# Nanobody variants against a secreted protein from Actinomycetes

The target is a secreted protein from Actinomycetes: MTVTGKRARTVITAALAATGAAGLLATTAQPAAAQAVPCVQKIAVVNNGGFTMNFQITTREGALSAATDTYPINQWRLVDLSSTALPEGSDVRPLVHATAGNDELGNVFVSYCTNGQTATYTASGTTLDYQVTLLT

The starting nanobody was: QVQLQESGGGLVQPGGSLRLSCAASGFLDDDSIVIWVRQAPGEGREWVSSIVMDNDRILYADSVKGRFTIARDNVKNTLYLLMDSLKSDDTAVYYCARAHSDEYRVSWGQGTQVTVSS

A model of the two together, with the target as the first chain:
């Protein structure tokens, strides 16, 4: 995670360095897997917009998955991140491409892990003014 | 708003080299990520490479690793994609883009054509 001074809301996985019990201070540094925001394996994007769209998954570093096919309002597509080349442990969000419209990123990142869980975003608005919002 | 302009595309023989430029006309802060993608006819946009402006960490897609290099000129506010050992399947329109981790809008350039043909 390289976002500083802009947004530090994303949970950071602390690196664990085990130096034995004598390193008492270091034993409290657990990876995010113990208590961080739950990670997901799959990303779904529901089309609640008045347009057709597809999406790719992107990381904080700008890597991109293959795009989904284009689909209309009231449908969704699901990307299983384990079938992409994106590294496990990456923070990811969808990049949505509205047909004849703007490209928009998901409003928050989620972490990728191979746990079978799904994060669902919705795309709502018009081709020129829509948002991609994680459902909570 | 950041505006991006690609240049440097052209026709080249297999095994040849090209340097693409991505000139930014707005502010590229340290929280920006600059992304190179390409799109061949009838295909989606394929990720090529990225640079994280904060720490100059560079990532490459496996298909270009070892052949393509990103370089940065902070004085000219320009990023380069140095392409070596070009192959026919590198033929595409190349785009640079700017994303920001705190923003939802991606700024795209208009693209520059690279054609690798014997």
């Amino acid at each position: 995670m390289t976002v500083t001074g802009k947004r530090a809301r994303t949970v950071i996985t602390a690196a664990l360095a085990a130096t034995g019990a004598a390193g008492l201070l270091a034993t409290t540094a657990q990876p995010a897997a113990a208590q961080a925001v739950p990670c997901v394996q799959k990303i779904a994007v529901v089309n609640n917009g008045g347009f057709t769209m597809n999406f790719q998954i992107t990381t904080r570093e700008g890597a991109l998955s293959a795009a989904t096919d284009t689909y209309p309002i009231n449908q969704w597509r699901l990307v299983d991140l384990s079938s992409t080349a994106l590294p496990e442990g990456s923070d990811v969000r969808p990049l949505v491409h509205a047909t004849a419209g703007n490209d928009e990123l998901g409003n928050v990142f989620v972490s990728y892990c191979t746990n079978g869980q799904t994060a669902t975003y919705t795309a709502s608005g018009t081709t020129l003014d829509y948002q991609v919002t994680l459902l909570t | 708003q950041v505006q991006l302009q690609e240049s440097g595309g052209g026709l080249v023989q297999p095994g040849g080299s090209l340097r693409l430029s991505c000139a930014a006309s707005g502010f590229l802060d340290d929280d920006s990520i600059v992304i190179w993608v390409r799109q061949a006819p009838g295909e989606g946009r394929e990720w090529v490479s990225s640079i994280v402006m904060d720490n100059d960490r560079i990532l490459y897609a496996d298909s270009v690793k070892g052949r393509f290099t990103i370089a940065r000129d902070n004085v000219k506010n320009t990023l380069y994609l140095l392409m070596d050992s070009l192959k026919s399947d590198d033929t595409a329109v190349y785009y640079c883009a700017r994303a920001h981790s705190d923003e939802y809008r991606v700024s795209w350039g208009q693209g520059t054509q690279v054609t690798v043909s014997s």

All structures and outcomes here were computed from models of the binding interface, not measured.

## 1. p.Val106Lys

Val106, in the binder's CDR3, rested against target Leu105. With lysine there, the mutant ranked worse than its parent, the starting design. No reliable pose emerged, but a charged group probably suits that hydrophobic contact poorly.

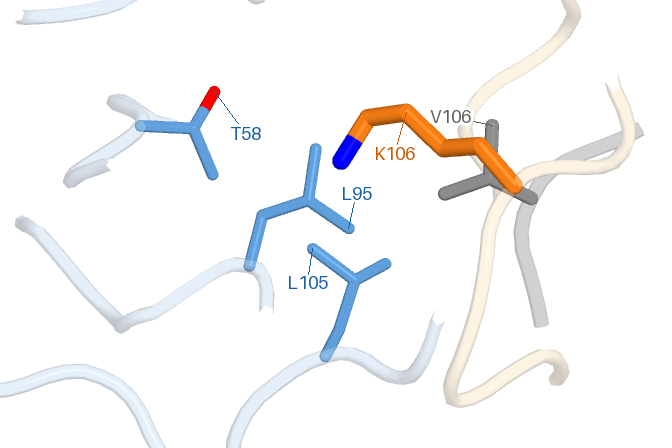
p.Val106Lys overlaid on the parent's pose, with the old side chain gray, the new one orange, and target Thr58, Leu95 and Leu105 blue. In every panel, a dashed line is a polar contact in that particular model; the discussion ignores those that don't recur across predictions.

## 2. p.Arg105Asn

The binder's neighbouring Arg105 lay against target Glu104 and formed a salt bridge with it. Asparagine lowered predicted affinity. The model could not place this mutant confidently, though a short, neutral side chain would necessarily forfeit the charge pair.

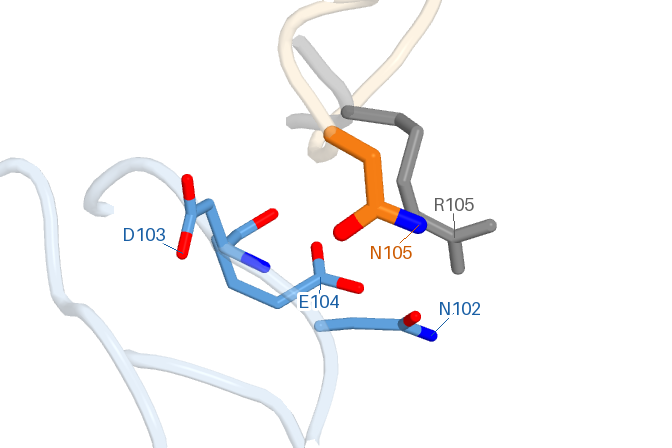
p.Arg105Asn on the parent's pose, beside target Asn102, Asp103 and Glu104.

## 3. p.Glu103Asp

Glu103 of CDR3 hydrogen-bonded through its backbone to target Arg93. The aspartate mutant scored below the parent. Its pose was uncertain, and a backbone contact does not explain why shortening the side chain mattered.

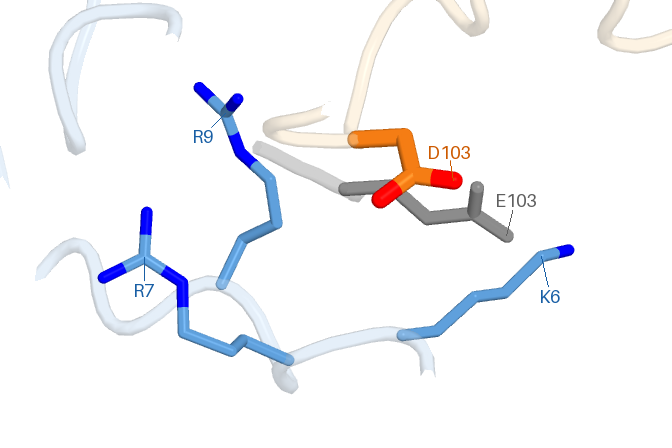
p.Glu103Asp with target Lys6, Arg7 and Arg9.

## 4. p.Ser101Glu

Ser101, also in CDR3, only grazed target Arg60, Arg93 and Phe109. Glutamate greatly improved predicted binding, and this mutant became the parent.

The new side chain formed salt bridges with target Arg9 and Arg60, suggesting that an acid complements this basic patch. Binder Val106 also gained a main-chain hydrogen bond with target Asp103, while binder Glu103 lost its bond to target Arg93.

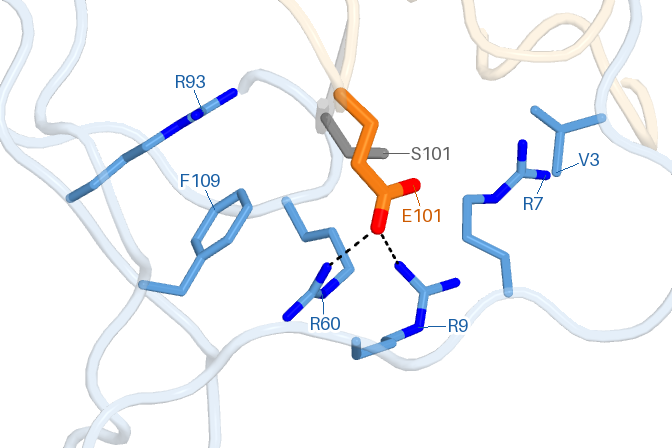
p.Ser101Glu among target Arg9, Arg60, Arg93 and Phe109.

## 5. p.Ser50His

In CDR2, Ser50 sat against target Gly62 and hydrogen-bonded to its backbone. Histidine ranked far worse. There was no dependable pose to inspect, but an imidazole ring may be too bulky so close to the target's main chain.

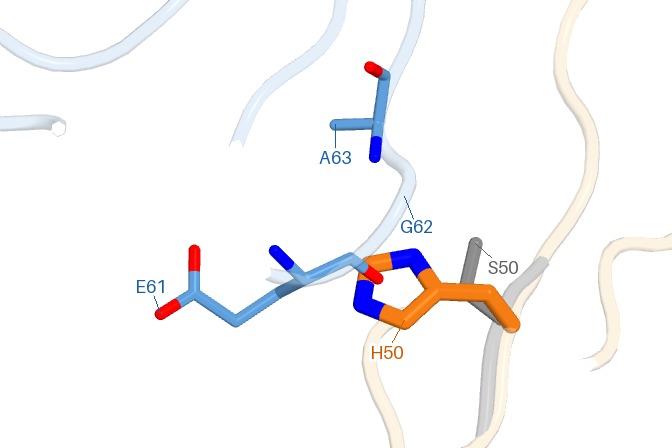
p.Ser50His on the parent's pose, beside target Glu61, Gly62 and Ala63.

## 6. p.Ala99Met

Ala99 of CDR3 made only marginal contact with target Leu105. Predicted affinity was higher with methionine, and the change was carried forward.

Met99 brushed target Thr58, Gly62, Leu64 and Leu95. Binder Ile33 gained contact with target Glu61, whereas binder Val52 lost its packing there and binder Ser50 let go of target Gly62. The longer side chain may fill a partly hydrophobic gap, although such light contacts make that tentative.

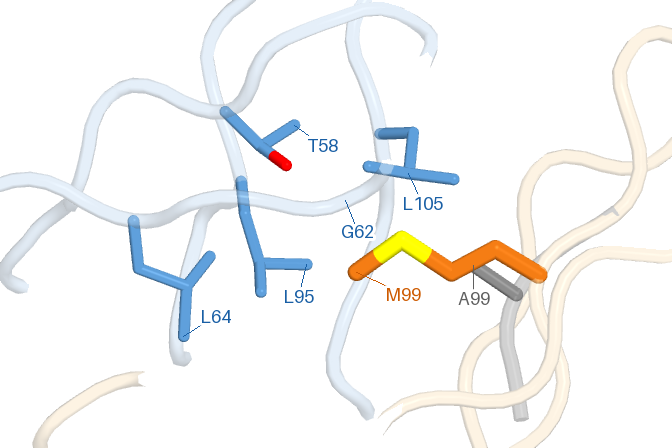
p.Ala99Met with target Thr58, Gly62, Leu64, Leu95 and Leu105.

## 7. p.Ile33Leu/p.Val52Met

Ile33 in CDR1 leaned on target Glu61, which Val52 in CDR2 scarcely reached. The double mutant scored far below the parent.

Both new residues kept much the same contacts, and framework Arg45 and Trp47 even gained bonds to target Asp103 and Gly62, respectively. The contacts do not account for the drop, and neither change can be blamed alone.

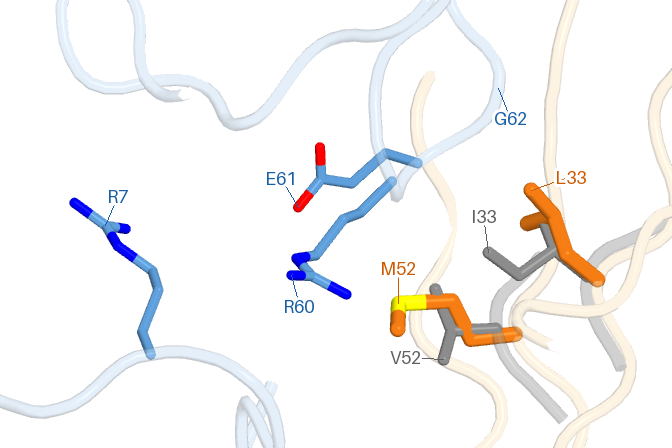
p.Ile33Leu/p.Val52Met near target Arg60, Glu61 and Gly62.

## 8. p.Ser50Asn

In this parent, binder Ser50 hydrogen-bonded to the backbone of target Glu61. Asparagine was predicted to be very harmful.

It preserved that bond and added contact with target Gly62. Binder Val52 and Met99 settled against target Glu61 and Thr58, respectively, but binder Leu59 lost its hold on Glu61. A larger residue may disturb the fit around this loop, though the contacts hardly explain so large a penalty.

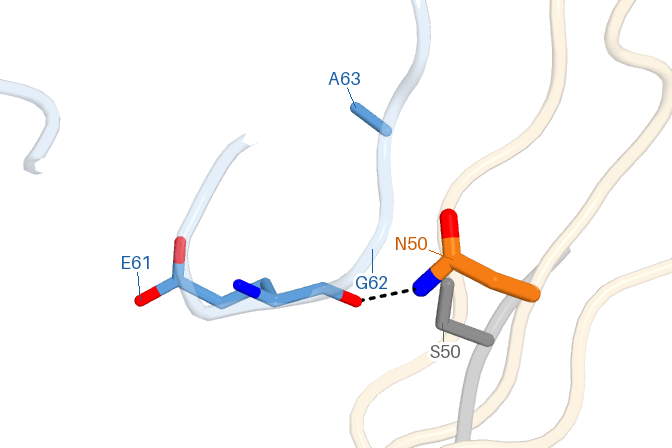
p.Ser50Asn beside target Glu61, Gly62 and Ala63.

## 9. p.Val52Gln

Binder Val52 was at the very edge of contact with target Glu61. Predicted binding was sharply reduced with glutamine. Gln52 found no stable partner, although binder His100 gained a backbone hydrogen bond to target Arg93. An unsatisfied polar group near the interface is one possible cost.

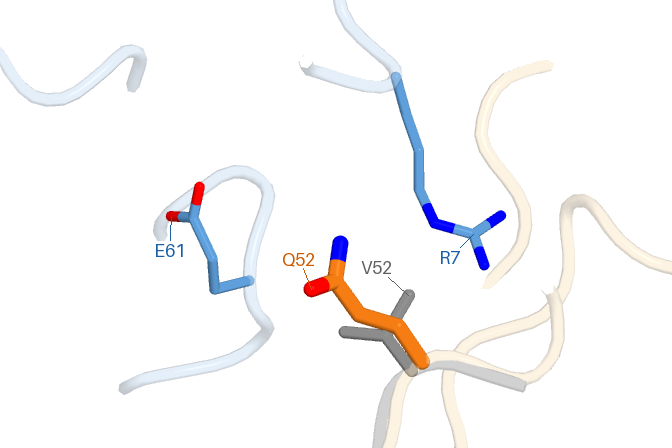
p.Val52Gln with target Arg7 and Glu61.

## 10. p.Glu101Asp

Binder Glu101 formed salt bridges with target Arg9 and Arg60. Shortening it to aspartate left predicted binding essentially unchanged, and the parent kept glutamate.

Asp101 held both bridges and lay against target Arg9 and Phe109, while its backbone and that of binder His100 bonded to target Arg93. Charge appeared to matter more here than reach.

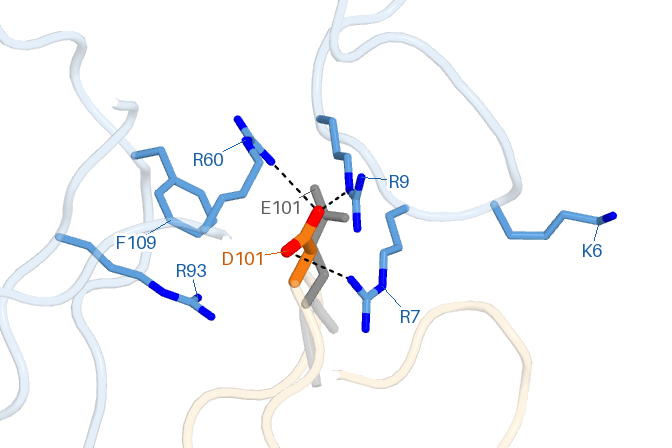
p.Glu101Asp among target Arg9, Arg60, Arg93 and Phe109.

## 11. p.Ile33Lys

The binder's Ile33 rested on target Glu61. Predicted affinity was much lower with lysine. Lys33 still touched that glutamate, as binder Val52 now did, but formed no salt bridge. A nearby opposite charge was apparently not enough to repay the cost of desolvating the amine.

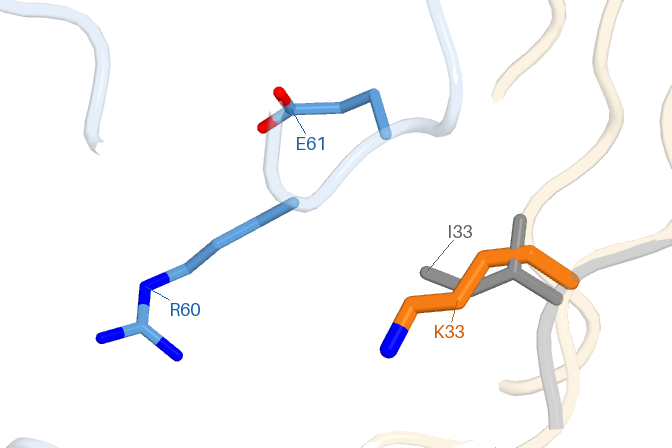
p.Ile33Lys beside target Arg60 and Glu61.

## 12. p.Ile33Val/p.Ser50Asp

Both binder residues met target Glu61, Ile33 by packing and Ser50 by a hydrogen bond to its backbone. Together the changes ranked far worse than the parent, and no trustworthy pose was obtained. Aspartate could be repelled by the target glutamate, but this mutant did not separate the two effects.

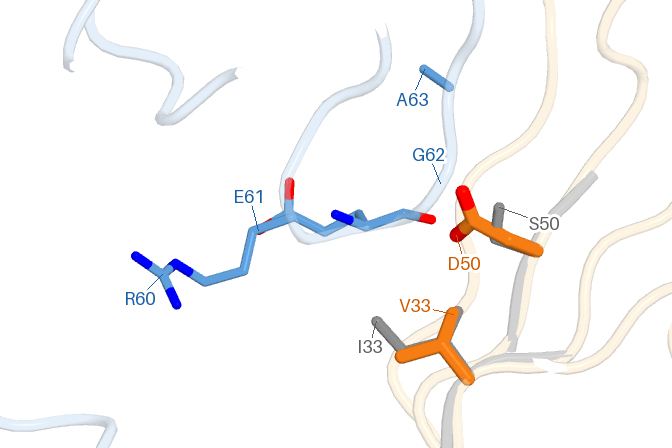
p.Ile33Val/p.Ser50Asp on the parent's pose, with target Arg60, Glu61, Gly62 and Ala63.

## 13. p.Ile33Val/p.Val52Arg

Binder Ile33 lay against target Glu61, with binder Val52 just skimming it. This pair scored above the parent, and both changes were kept.

Val33 only grazed the target loop, while Arg52 hydrogen-bonded to the backbone of target Arg60. Binder Trp47 and Ser50 regained contacts with target Gly62, and binder Met99 met target Thr58. Arginine's reach and valine's smaller bulk may have let the loop seat more closely, but neither change was tested alone.

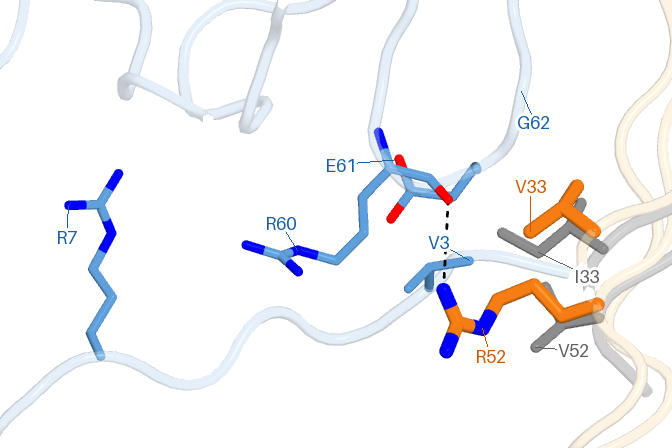
p.Ile33Val/p.Val52Arg near target Arg60, Glu61 and Gly62.

## 14. p.Ser50Glu/p.Arg57Gly

In CDR2, Ser50 bonded to the backbone of target Glu61 and touched Gly62, while binder Arg57 had only a glancing contact with Glu61. The combination was predicted to be strongly harmful.

Its pose could not be established. Glutamate plausibly crowded an already acidic loop, in line with the other larger residues tried at position 50, although losing the arginine may also have contributed.

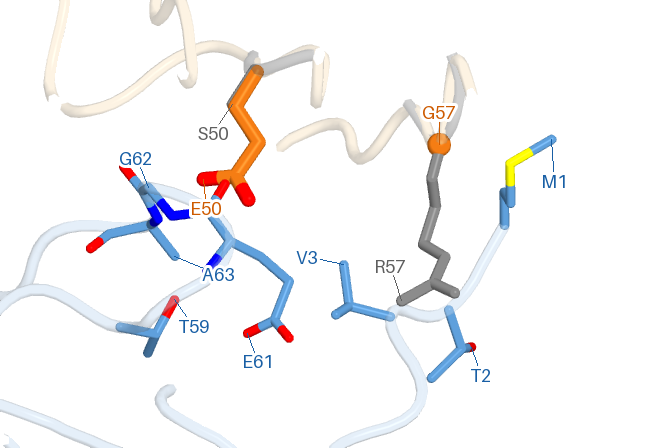
p.Ser50Glu/p.Arg57Gly on the parent's pose, with target Thr59, Glu61, Gly62 and Ala63.

## 15. p.Glu101Ser

Binder Glu101 now paired with target Arg60 and bonded through its backbone to target Arg93. Returning to serine reduced predicted binding, so glutamate stayed.

Ser101 scarcely reached either arginine, and binder Met99 and Tyr104 lost their packing against target Leu105. Binder Arg52 exchanged its bond to target Arg60 for a salt bridge with Glu61. The result again pointed to the value of an acid at 101.

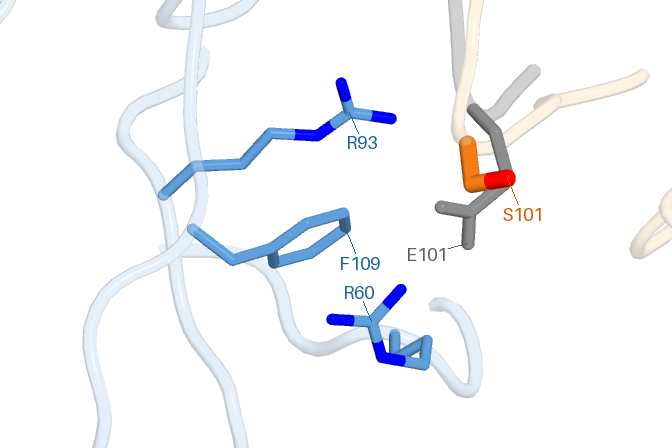
p.Glu101Ser with target Arg60, Arg93 and Phe109.

## 16. p.Leu59Tyr/p.Arg105Pro

Leu59 of CDR2 touched target Glu61. Arg105 of CDR3 lay along target Asn102 and Glu104, holding the latter by a salt bridge and a backbone hydrogen bond. The mutant ranked far below the parent.

The binder adopted a different pose, in which Tyr59 still met target Glu61 but Pro105 had no lasting contact. Proline lacks both the charge and the backbone NH, so it may have disrupted pairing with the target strand.

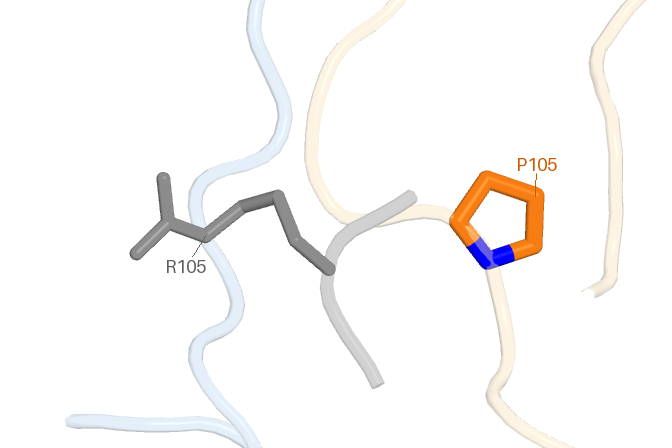
p.Arg105Pro with the parent overlaid on the new pose, and no target residue near enough to draw.

## 17. p.Leu59Tyr

Binder Leu59, resting on target Glu61, was next changed alone. Tyrosine was predicted to be harmless but offered no clear gain, and the parent was retained.

Tyr59 kept the contact. Binder Ser50 lost its packing against target Gly62, and binder Arg52 traded its bond to target Arg60 for a salt bridge with Glu61. This tolerance implicated proline in the previous mutant's decline.

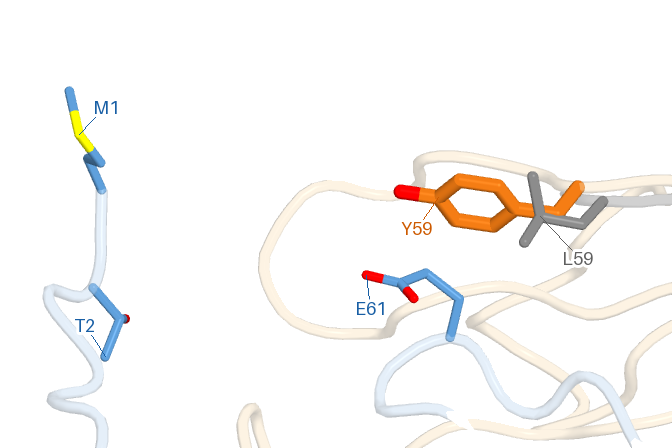
p.Leu59Tyr with target Met1, Thr2 and Glu61.

## The final design and what the predictions favor

The best design was mutant 13, carrying p.Ile33Val/p.Val52Arg/p.Ala99Met/p.Ser101Glu. It ranked far better than the start, and its interface was confidently predicted.

Its sequence was: QVQLQESGGGLVQPGGSLRLSCAASGFLDDDSVVIWVRQAPGEGREWVSSIRMDNDRILYADSVKGRFTIARDNVKNTLYLLMDSLKSDDTAVYYCARMHEDEYRVSWGQGTQVTVSS

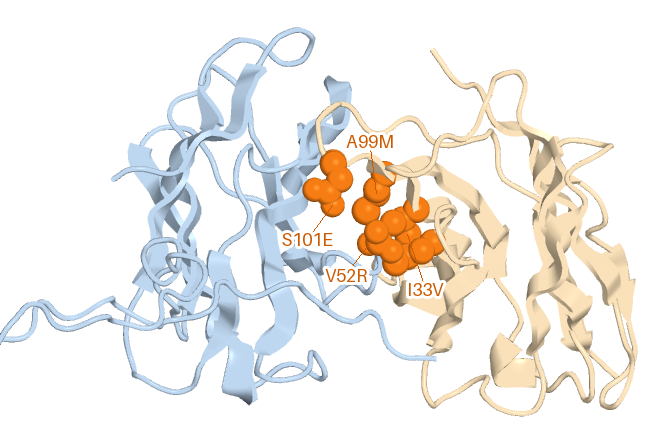
The final complex, with the target pale blue, the binder pale orange and side chains differing from the start as orange spheres.

The predictions favor a CDR3 that pairs with the target strand from Asp103 to Leu105 through the backbones of binder Tyr104 and Val106. Within that loop they prefer arginine at 105 for target Glu104, hydrophobic valine at 106 and methionine at 99 near target Leu105, and either acid at 101 for the basic patch around target Arg60. Framework Arg45 and Trp108 add bonds to target Asp103.

Against the target loop from Arg60 to Leu64, they favor a small serine at binder position 50, supported by Ile35 and Trp47, with Val33 and Arg52 taken as a pair and either leucine or tyrosine at 59. They argue against larger residues at binder position 50, lysine at 33 or 106, glutamine at 52, leucine at 33 combined with methionine at 52, aspartate at 103, and asparagine or proline at 105.